Researcher: The target is the conserved DNA-binding protein YbaB from Saccharopolyspora: MAQPSERVQEMMRKFEEQAAQAGRLRERMQEIRGTARSADGSVSVTVAPSGAVLDLQLTAAATRQPHSSLQQSIMTAIREATQDAAQQMDETVTPVLGDRAEQFKSAFNAHTPAAPTAPPAPPRADDDDDFSDGSFLR

The starting design is a 71-residue minibinder: GILNSLLNILKRIGFSAEMEDLLTEVRDFLDEIDDDDDDDDDREIRRQLARALAKVIRELLSLLSIFAFRS

In silico complex, binder last:
Amino acid sequence: MAQPSERVQEMMRKFEEQAAQAGRLRERMQEIRGTARSADGSVSVTVAPSGAVLDLQLTAAATRQPHSSLQQSIMTAIREATQDAAQQMDETVTPVLGDRAEQFKSAFNAHTPAAPTAPPAPPRADDDDDFSDGSFLR
Amino acid sequence: GILNSLLNILKRIGFSAEMEDLLTEVRDFLDEIDDDDDDDDDREIRRQLARALAKVIRELLSLLSIFAFRS
């Protein structure tokens, strides 16, 4: 059995390896782009993993449609691009996590807050800072 | 305390089999040093482990946010 200081150093190294692996996976996922085209090719959409639309391309033919048909084509392409990104995210995660992919995905679902049931409050300070101390300092 | 809370969080996330083994190793190690009197060295070791666990947790929460908060 290694001496205590050597054991701690090895555990620290292993934690750094786990952090690095998670960071590499995050970076790969952030580079994913979902894409879709309308049936006639006149609308092309690119989305980030978040679903944010990064690019929208229209041909001249797209603008010769009625505006309601064009709107529908755009919304459909956005939905399809978003599904494409989600599929790529699943394909990227599954080989890395193996049998644990379901447990990992369940961690987000289990910790997703229920729809707010409290009365709407006045606007609050933005709290999307992930340094919140409450959950780690019990 | 804080170290046990961080260990529980990492266990629930379930990132990898290697992580699960590492968490077991940490718990075994902490049980071994609890048989000794606490001293400054043992307290510093617990601080080092807590910092390492917190760093891993931050990275994993950042990864999870891609699935939970952006889809």

How does it sit?

Modeller: Every structure and binding outcome here is computed, and none is measured. The binder's second and third helices lie along the target's first helix, enclosing target Met11 and Phe15, with salt bridges to target Arg7, Lys14, Glu16 and Arg26. Binder Ile13, Leu63, Leu64 and Phe67 gather around target Phe104. Each variant is compared with the template, the best design so far.

Researcher: Is the Glu25→Arg/Leu60→Ala/Phe67→His variant worse at binding than the starting design?

Modeller: Yes, far worse in the prediction, and no reliable pose emerges. Arginine puts a positive charge where binder Glu25 pairs with target Lys14. Histidine is more polar than binder Phe67, which nestles against target Met29, Met89, Val93 and Phe104, and alanine shrinks a leucine at the fringe. Any of these could contribute.

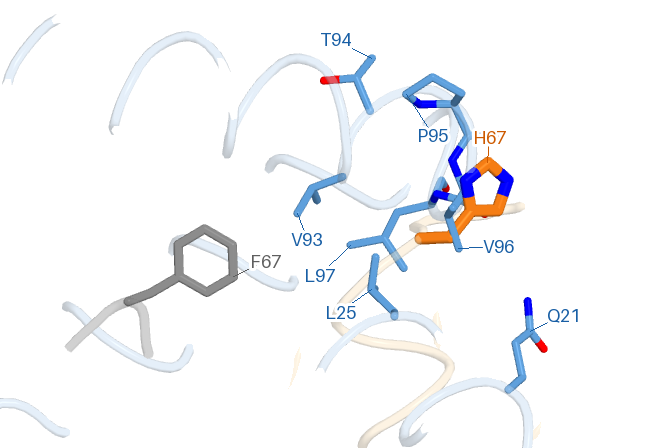
Phe67→His is overlaid on the earlier pose near target Leu25, Val93 and Leu97, with the old side chain gray, the new one orange and target residues blue. Here and below, any dashes link polar atoms that lie close in one sampled model; the text counts only contacts that most of the models share.

Researcher: How do you rate Arg12→Glu/Leu63→Met/Ile66→Ala for affinity: positive, negative or null?

Modeller: Strongly negative, the model suggests. Binder Ile66 covers target Arg26, Met29, Gln30 and Met89, which alanine seems too short to do. The new methionine keeps leucine's partners, and position 12 only grazes the target either way. The binder also shifts, taking its Phe67 off target Phe104.

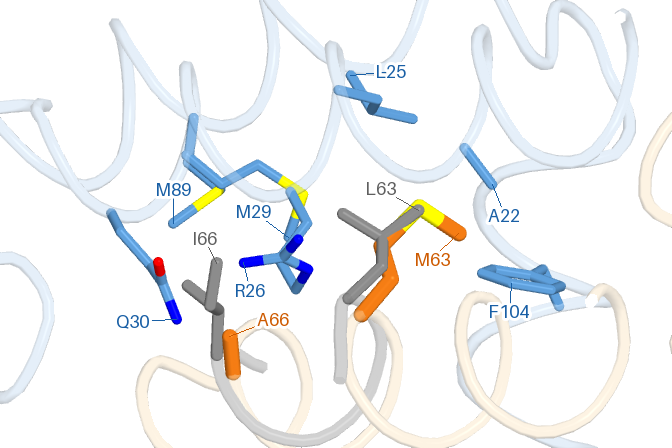
Leu63→Met and Ile66→Ala are shown with target Arg26, Met29, Met89 and Phe104.

Researcher: Does Gly1→Ser/Ile13→Leu/Leu64→Lys make this binder stickier?

Modeller: Yes, it is predicted to be stickier, and it becomes the template. Binder Lys64 still lies against target Phe104, while hydrogen bonding to target Asn109 and the backbone of Lys105 and Ala107. A long carbon stem with a charged tip plausibly suits this boundary between helix and loop. Binder Leu13 reaches target Phe108, as do Ile9 and Arg12, and Arg12 gains a backbone hydrogen bond with target Gln103. Ser1 makes no lasting contact, but the credit cannot be divided.

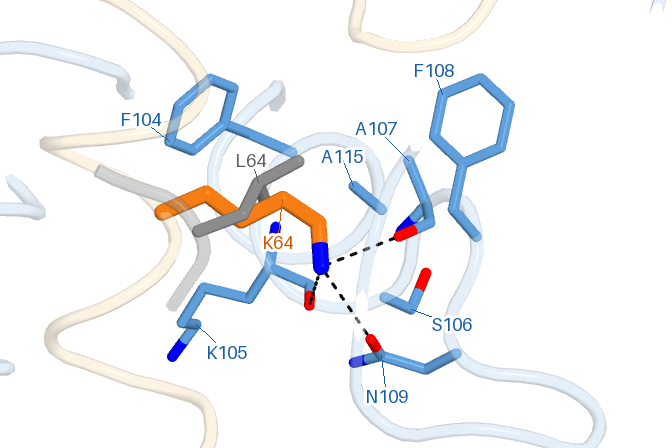
Leu64→Lys is shown with target Phe104, Lys105, Ala107 and Asn109.

Researcher: Does Ser5→Gln/Val56→Leu/Leu63→Tyr bind worse than that template?

Modeller: Yes, much worse, as modelled. Binder position 5 stays clear of the target, while Leu56 and Tyr63 both touch more of it than their predecessors. However, the pose moves, and binder Ile9 and Arg12 leave target Phe108. The added bulk may be prying the binder out of place.

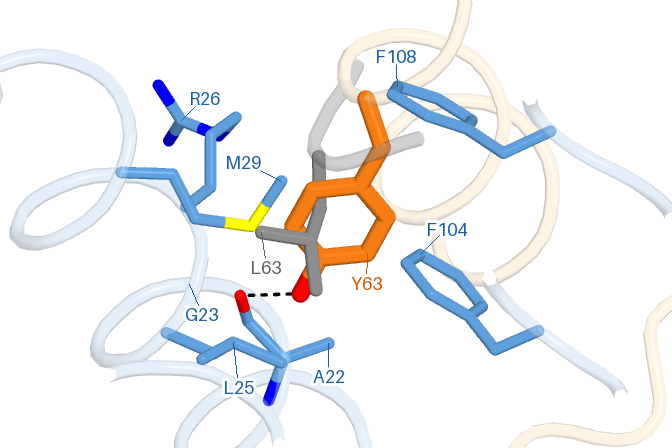
Leu63→Tyr is shown with target Ala22, Leu25, Met29 and Phe104.

Researcher: How would you rate Arg12→Leu/Leu53→Asn/Glu59→Val?

Modeller: Heavily negative by prediction, with no trustworthy pose to inspect. Valine cannot make binder Glu59's salt bridge to target Arg26. Asparagine is polar where binder Leu53 meets the ring of target Phe15, and leucine replaces the arginine resting on target Phe108. Which matters most is unclear.

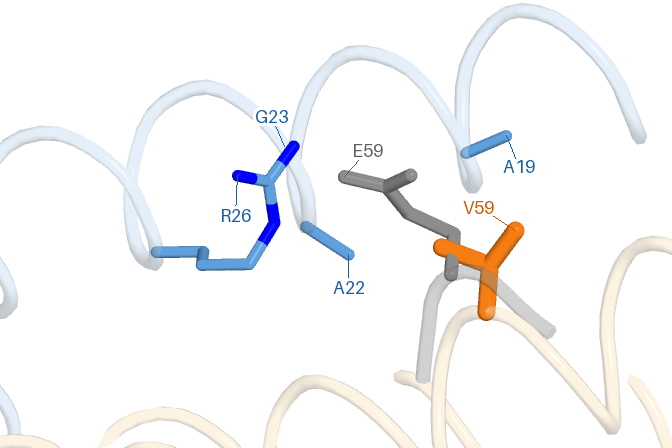
Glu59→Val is overlaid on the earlier pose beside target Ala19, Gly23 and Arg26.

Researcher: Is the binder stickier with Met19→Leu/Leu63→Val/Arg70→Ser?

Modeller: Yes, stickier in the model, so this is the new template. Binder Val63 keeps leucine's contacts with target Ala22, Leu25, Arg26 and Phe104 and adds Met29. Binder Leu60 now settles on target Ala22, perhaps because the smaller neighbour allows a closer fit. Ser70 gives up some packing but removes a positive charge near target Lys105, which may relieve repulsion. Binder Leu19 meets target Phe15 and Gln18, just as methionine does.

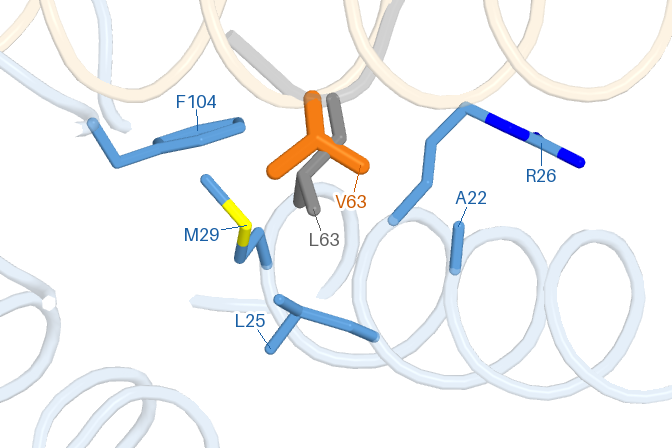
Leu63→Val is shown with target Ala22, Leu25, Arg26, Met29 and Phe104.

Researcher: Is Ser16→Ala/Glu18→Asp/Glu32→Lys worse than the template?

Modeller: Yes, its predicted binding is far worse. Alanine lacks the hydroxyl that binder Ser16 offers target Gln18, and the shorter Asp18 loses a faint contact with that residue. At binder position 32, a salt bridge with target Arg7 becomes a meeting of like charges, which probably adds to the cost.

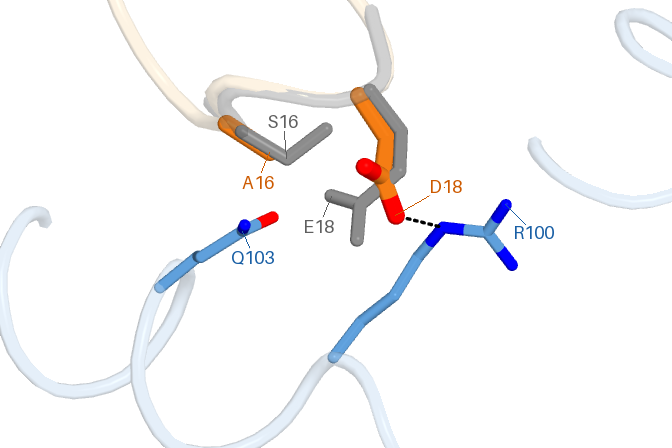
Ser16→Ala and Glu18→Asp are shown with target Arg100 and Gln103, the old binder overlaid on the new pose.

Researcher: Is Ile9→Asp/Glu18→Gln/Glu59→Asp positive, negative or null?

Modeller: Negative, most likely, going by the prediction. Binder Asp59 preserves the salt bridge with target Arg26, and Gln18 remains peripheral. Binder Asp9 still touches target Phe108, but a carboxylate is probably a poorer partner for that ring than isoleucine. Binder Val56 also slips off target Phe15.

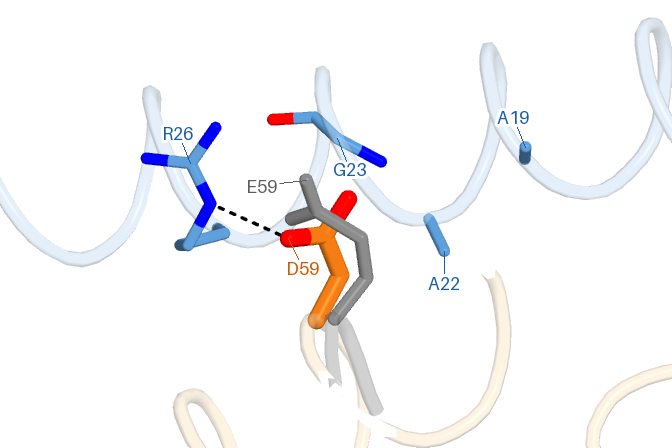
Glu59→Asp is shown with target Ala22, Gly23 and Arg26, the old binder overlaid on the new pose.

Researcher: Would Arg12→Ile/Glu25→Lys/Leu53→Phe make it stickier?

Modeller: No, it is expected to be much less sticky. Binder Lys25 faces target Lys14 with the same charge, where glutamate forms a salt bridge. Binder Ile12 loses arginine's hold on target Gln103 and Phe108. Binder Phe53 still meets target Phe15, so the lost interactions are the more obvious suspects.

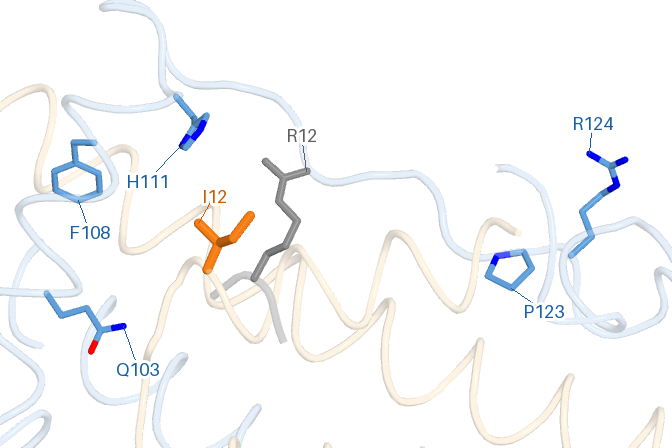
Arg12→Ile is shown with target Gln103, Phe108 and His111.

Researcher: Does Glu20→Gln/Phe29→Leu/Ser62→Phe weaken binding?

Modeller: Yes, sharply, in the prediction. Neutral Gln20 gives up the binder's salt bridge to target Arg100. Binder Phe29 spans target Pro4, Arg7, Val8 and Met11, whereas leucine reaches only Arg7 and Met11. Binder Phe62 gains packing against target Arg26, apparently too little to compensate.

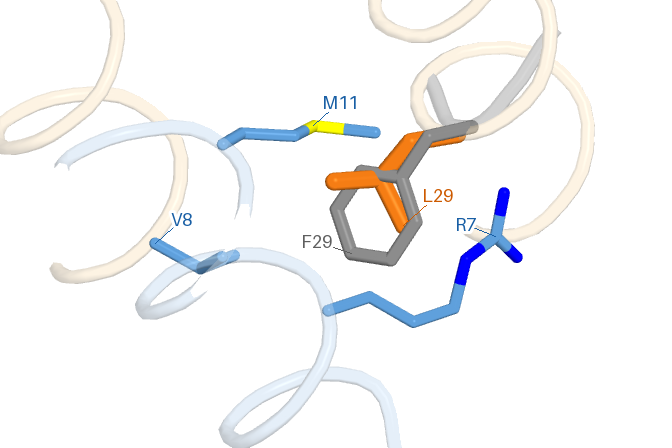
Phe29→Leu is shown with target Arg7, Val8 and Met11, the old binder overlaid on the new pose.

Researcher: What is your rating for Phe15→His/Ser16→Gln/Ala17→Asp?

Modeller: Strongly negative, as computed. The binder's own Phe15, in the loop after its first helix, sits among target Gln21, Ala22, Val96 and Leu97. Histidine leaves that mostly greasy patch for target Arg100, and the pose changes. Binder Gln16 loses serine's hydrogen bond to target Gln18, and Asp17 finds no stable partner.

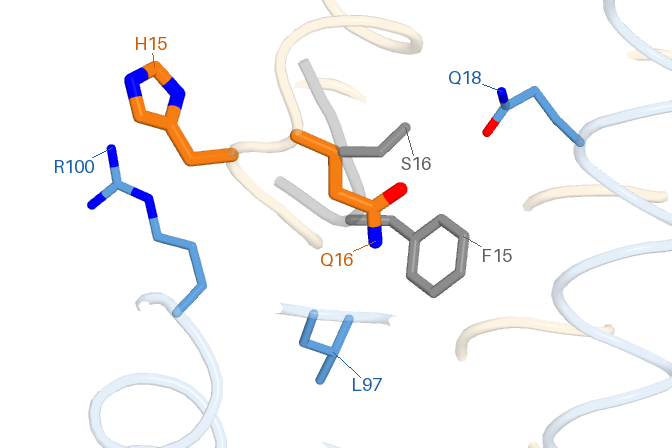
Phe15→His and Ser16→Gln are shown with target Gln18, Leu97 and Arg100, the old binder overlaid on the new pose.

Researcher: Does Phe15→Ile/Leu19→Met/Lys64→Phe make the binder stickier?

Modeller: No, the model makes it far less sticky, and it sits differently. Binder Ile15 retains only target Leu97 from the ring's patch, and Met19 loses target Phe15. Binder Phe64 lies against target Leu97 and Phe104 but cannot supply lysine's hydrogen bonds. Hydrophobicity alone seems insufficient at these sites.

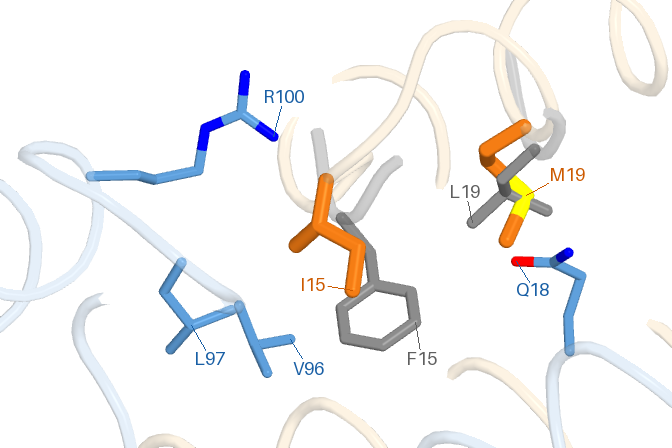
Phe15→Ile and Leu19→Met are shown with target Gln18, Val96 and Leu97, the old binder overlaid on the new pose.

Researcher: Is the Leu13→Ile/Leu23→Tyr/Phe69→Ile variant worse at binding?

Modeller: Yes, it is predicted to be worse. Binder Ile13 still touches target Phe104 and Phe108, and Ile69 still touches target Ser50. The clearest local loss is at binder position 23, where leucine lies against target Phe15 and tyrosine does not, perhaps because it is too large to tuck in.

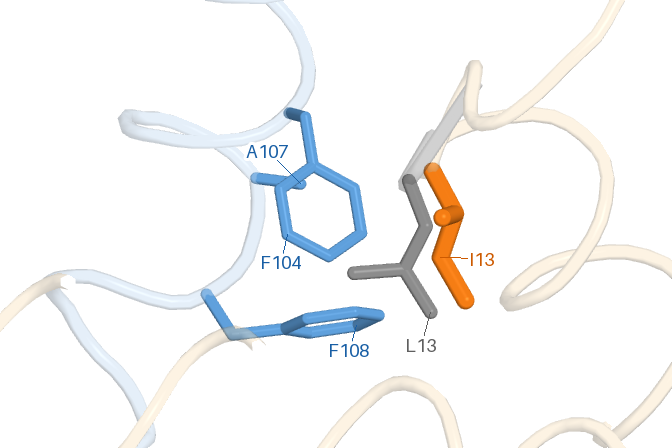
Leu13→Ile is shown with target Phe104, Ala107 and Phe108, the old binder overlaid on the new pose.

Researcher: Where does Asn8→Asp/Ala17→Pro/Ser70→Asn fall: positive, negative or null?

Modeller: Null, most likely: predicted affinity is about the same, so the template stays. Binder position 8 remains off the interface, and Pro17, at the start of the second helix, rests on target Arg100. Binder Asn70 hydrogen bonds to the backbone of target Pro49 and touches Met89. These exposed edge contacts may be worth little, since water competes for polar groups.

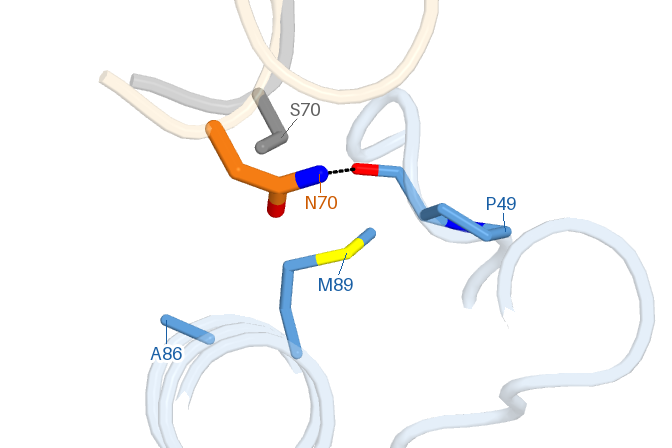
Ser70→Asn is shown with target Pro49, Ala86 and Met89, the old binder overlaid on the new pose.

Researcher: Is it any stickier with Arg12→Thr/Val63→Leu/Lys64→Trp?

Modeller: No, much less sticky by prediction. Binder Thr12 meets target His111 instead of Gln103 and Phe108. Restoring Leu63 costs the binder contact with target Ala22, both there and at Leu60. Binder Trp64 lies against target Phe104 and Phe108 but drops the hydrogen bonds to the backbone of Lys105 and Ala107, as phenylalanine does.

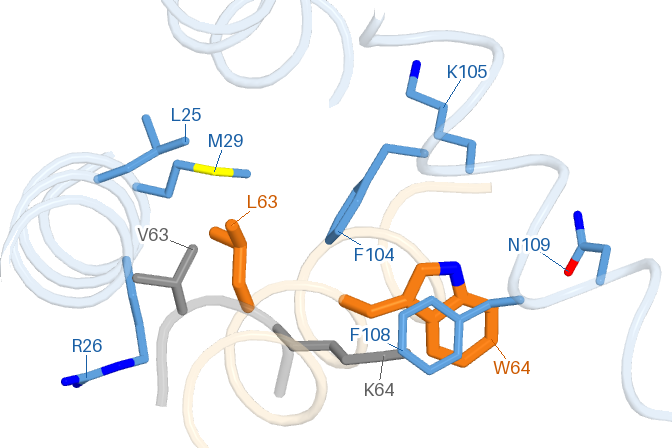
Val63→Leu and Lys64→Trp are shown with target Leu25, Met29, Phe104 and Phe108.

Researcher: Does Phe15→Glu/Phe29→Trp/Gln48→Ser bind worse than the template?

Modeller: Yes, far worse in the model, with a displaced pose. Binder Glu15 abandons the patch around target Val96 and Leu97, where burying a charge would probably be costly. Binder Trp29, although larger than phenylalanine, loses target Pro4 and Arg7. Binder Ser48 keeps the contact with target Met12.

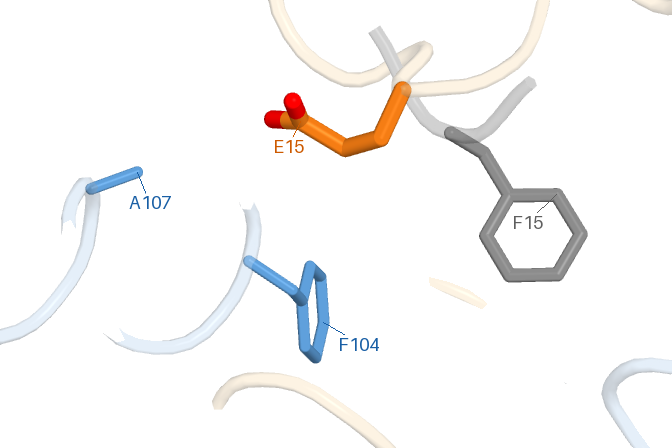
Phe15→Glu is shown with target Phe104 and Ala107, the old binder overlaid on the new pose.

Researcher: How do you rate Arg12→His/Ala17→Pro/Glu18→Pro?

Modeller: Negative, the prediction says. Binder His12 has no lasting contact with the target, and the backbone hydrogen bonds from binder positions 11 and 12 to target Gln103 disappear. Pro17 again rests on target Arg100, as in the variant with unchanged binding. That points toward the lost arginine, although Pro18, which only brushes target Gln18, could strain the binder's backbone.

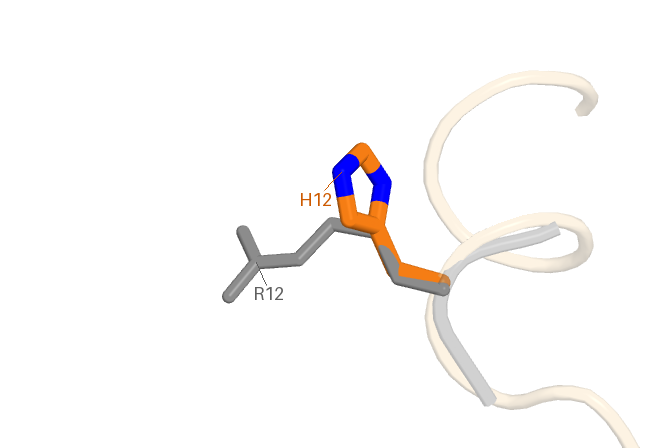
Arg12→His is shown with the old binder overlaid on the new pose and no target residue close enough to draw.

Researcher: Does Phe15→Leu/Leu23→Gln/Leu53→Ile make this binder stickier?

Modeller: No, less sticky, as modelled. Binder Leu15 touches target Leu97 and Phe104 but misses Gln21, Ala22 and Val96. Polar Gln23 leaves target Phe15, while binder Ile53 stays on it. Thinner packing at both sites is a plausible cause.

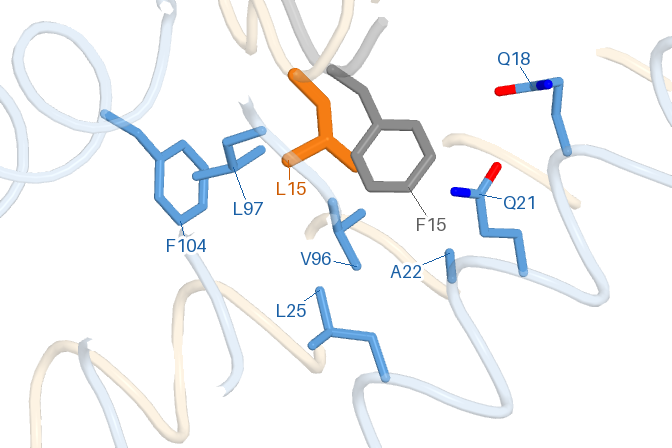
Phe15→Leu is shown with target Gln21, Ala22, Val96, Leu97 and Phe104.

Researcher: Which design comes out best overall?

Modeller: The one combining Gly1→Ser/Ile13→Leu/Leu64→Lys with Met19→Leu/Leu63→Val/Arg70→Ser. It is predicted to bind better than the starting design, with a confidently modelled interface: SILNSLLNILKRLGFSAELEDLLTEVRDFLDEIDDDDDDDDDREIRRQLARALAKVIRELLSVKSIFAFSS

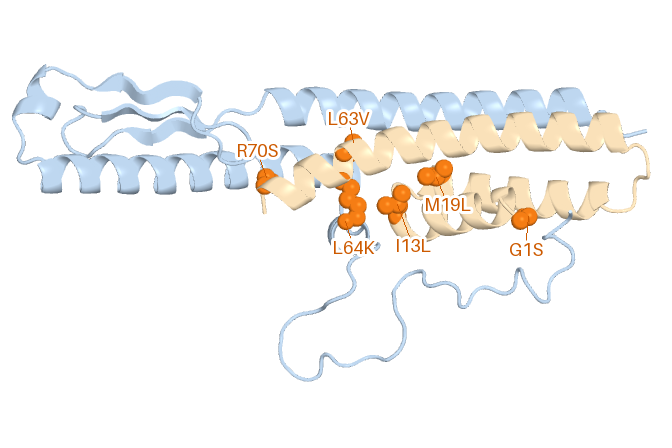
The final complex is shown with the target pale blue, the binder pale orange and the side chains that differ from the start as orange spheres.

Researcher: What does this target want from a binder?

Modeller: The changes come in groups, so individual preferences are inferences. The predictions favor close hydrophobic packing along the target's first helix: binder Leu19, Leu22, Leu23, Val26, Leu53 and Val56 around target Phe15, and binder Phe29 over target Val8 and Met11. They favor phenylalanine at binder position 15, against target Val96 and Leu97, where every replacement covers less of the patch.

Around target Met29, Phe104 and Phe108, they favor binder Ile9, Arg12, Leu13, a compact Val63, Ile66 and Phe67, with Lys64 bonding to the target's backbone. Acidic side chains at binder positions 20, 25, 32 and 59 complement target Arg100, Lys14, Arg7 and Arg26, and binder Ser16 supplies a hydroxyl for target Gln18.

The predictions argue against positive charges at binder positions 25 and 32, polar groups in the hydrophobic patches, aromatic rings at 63 and 64, and replacing Arg12. Binder positions 8, 17 and 70 look more tolerant, though extra contacts there bring no predicted gain.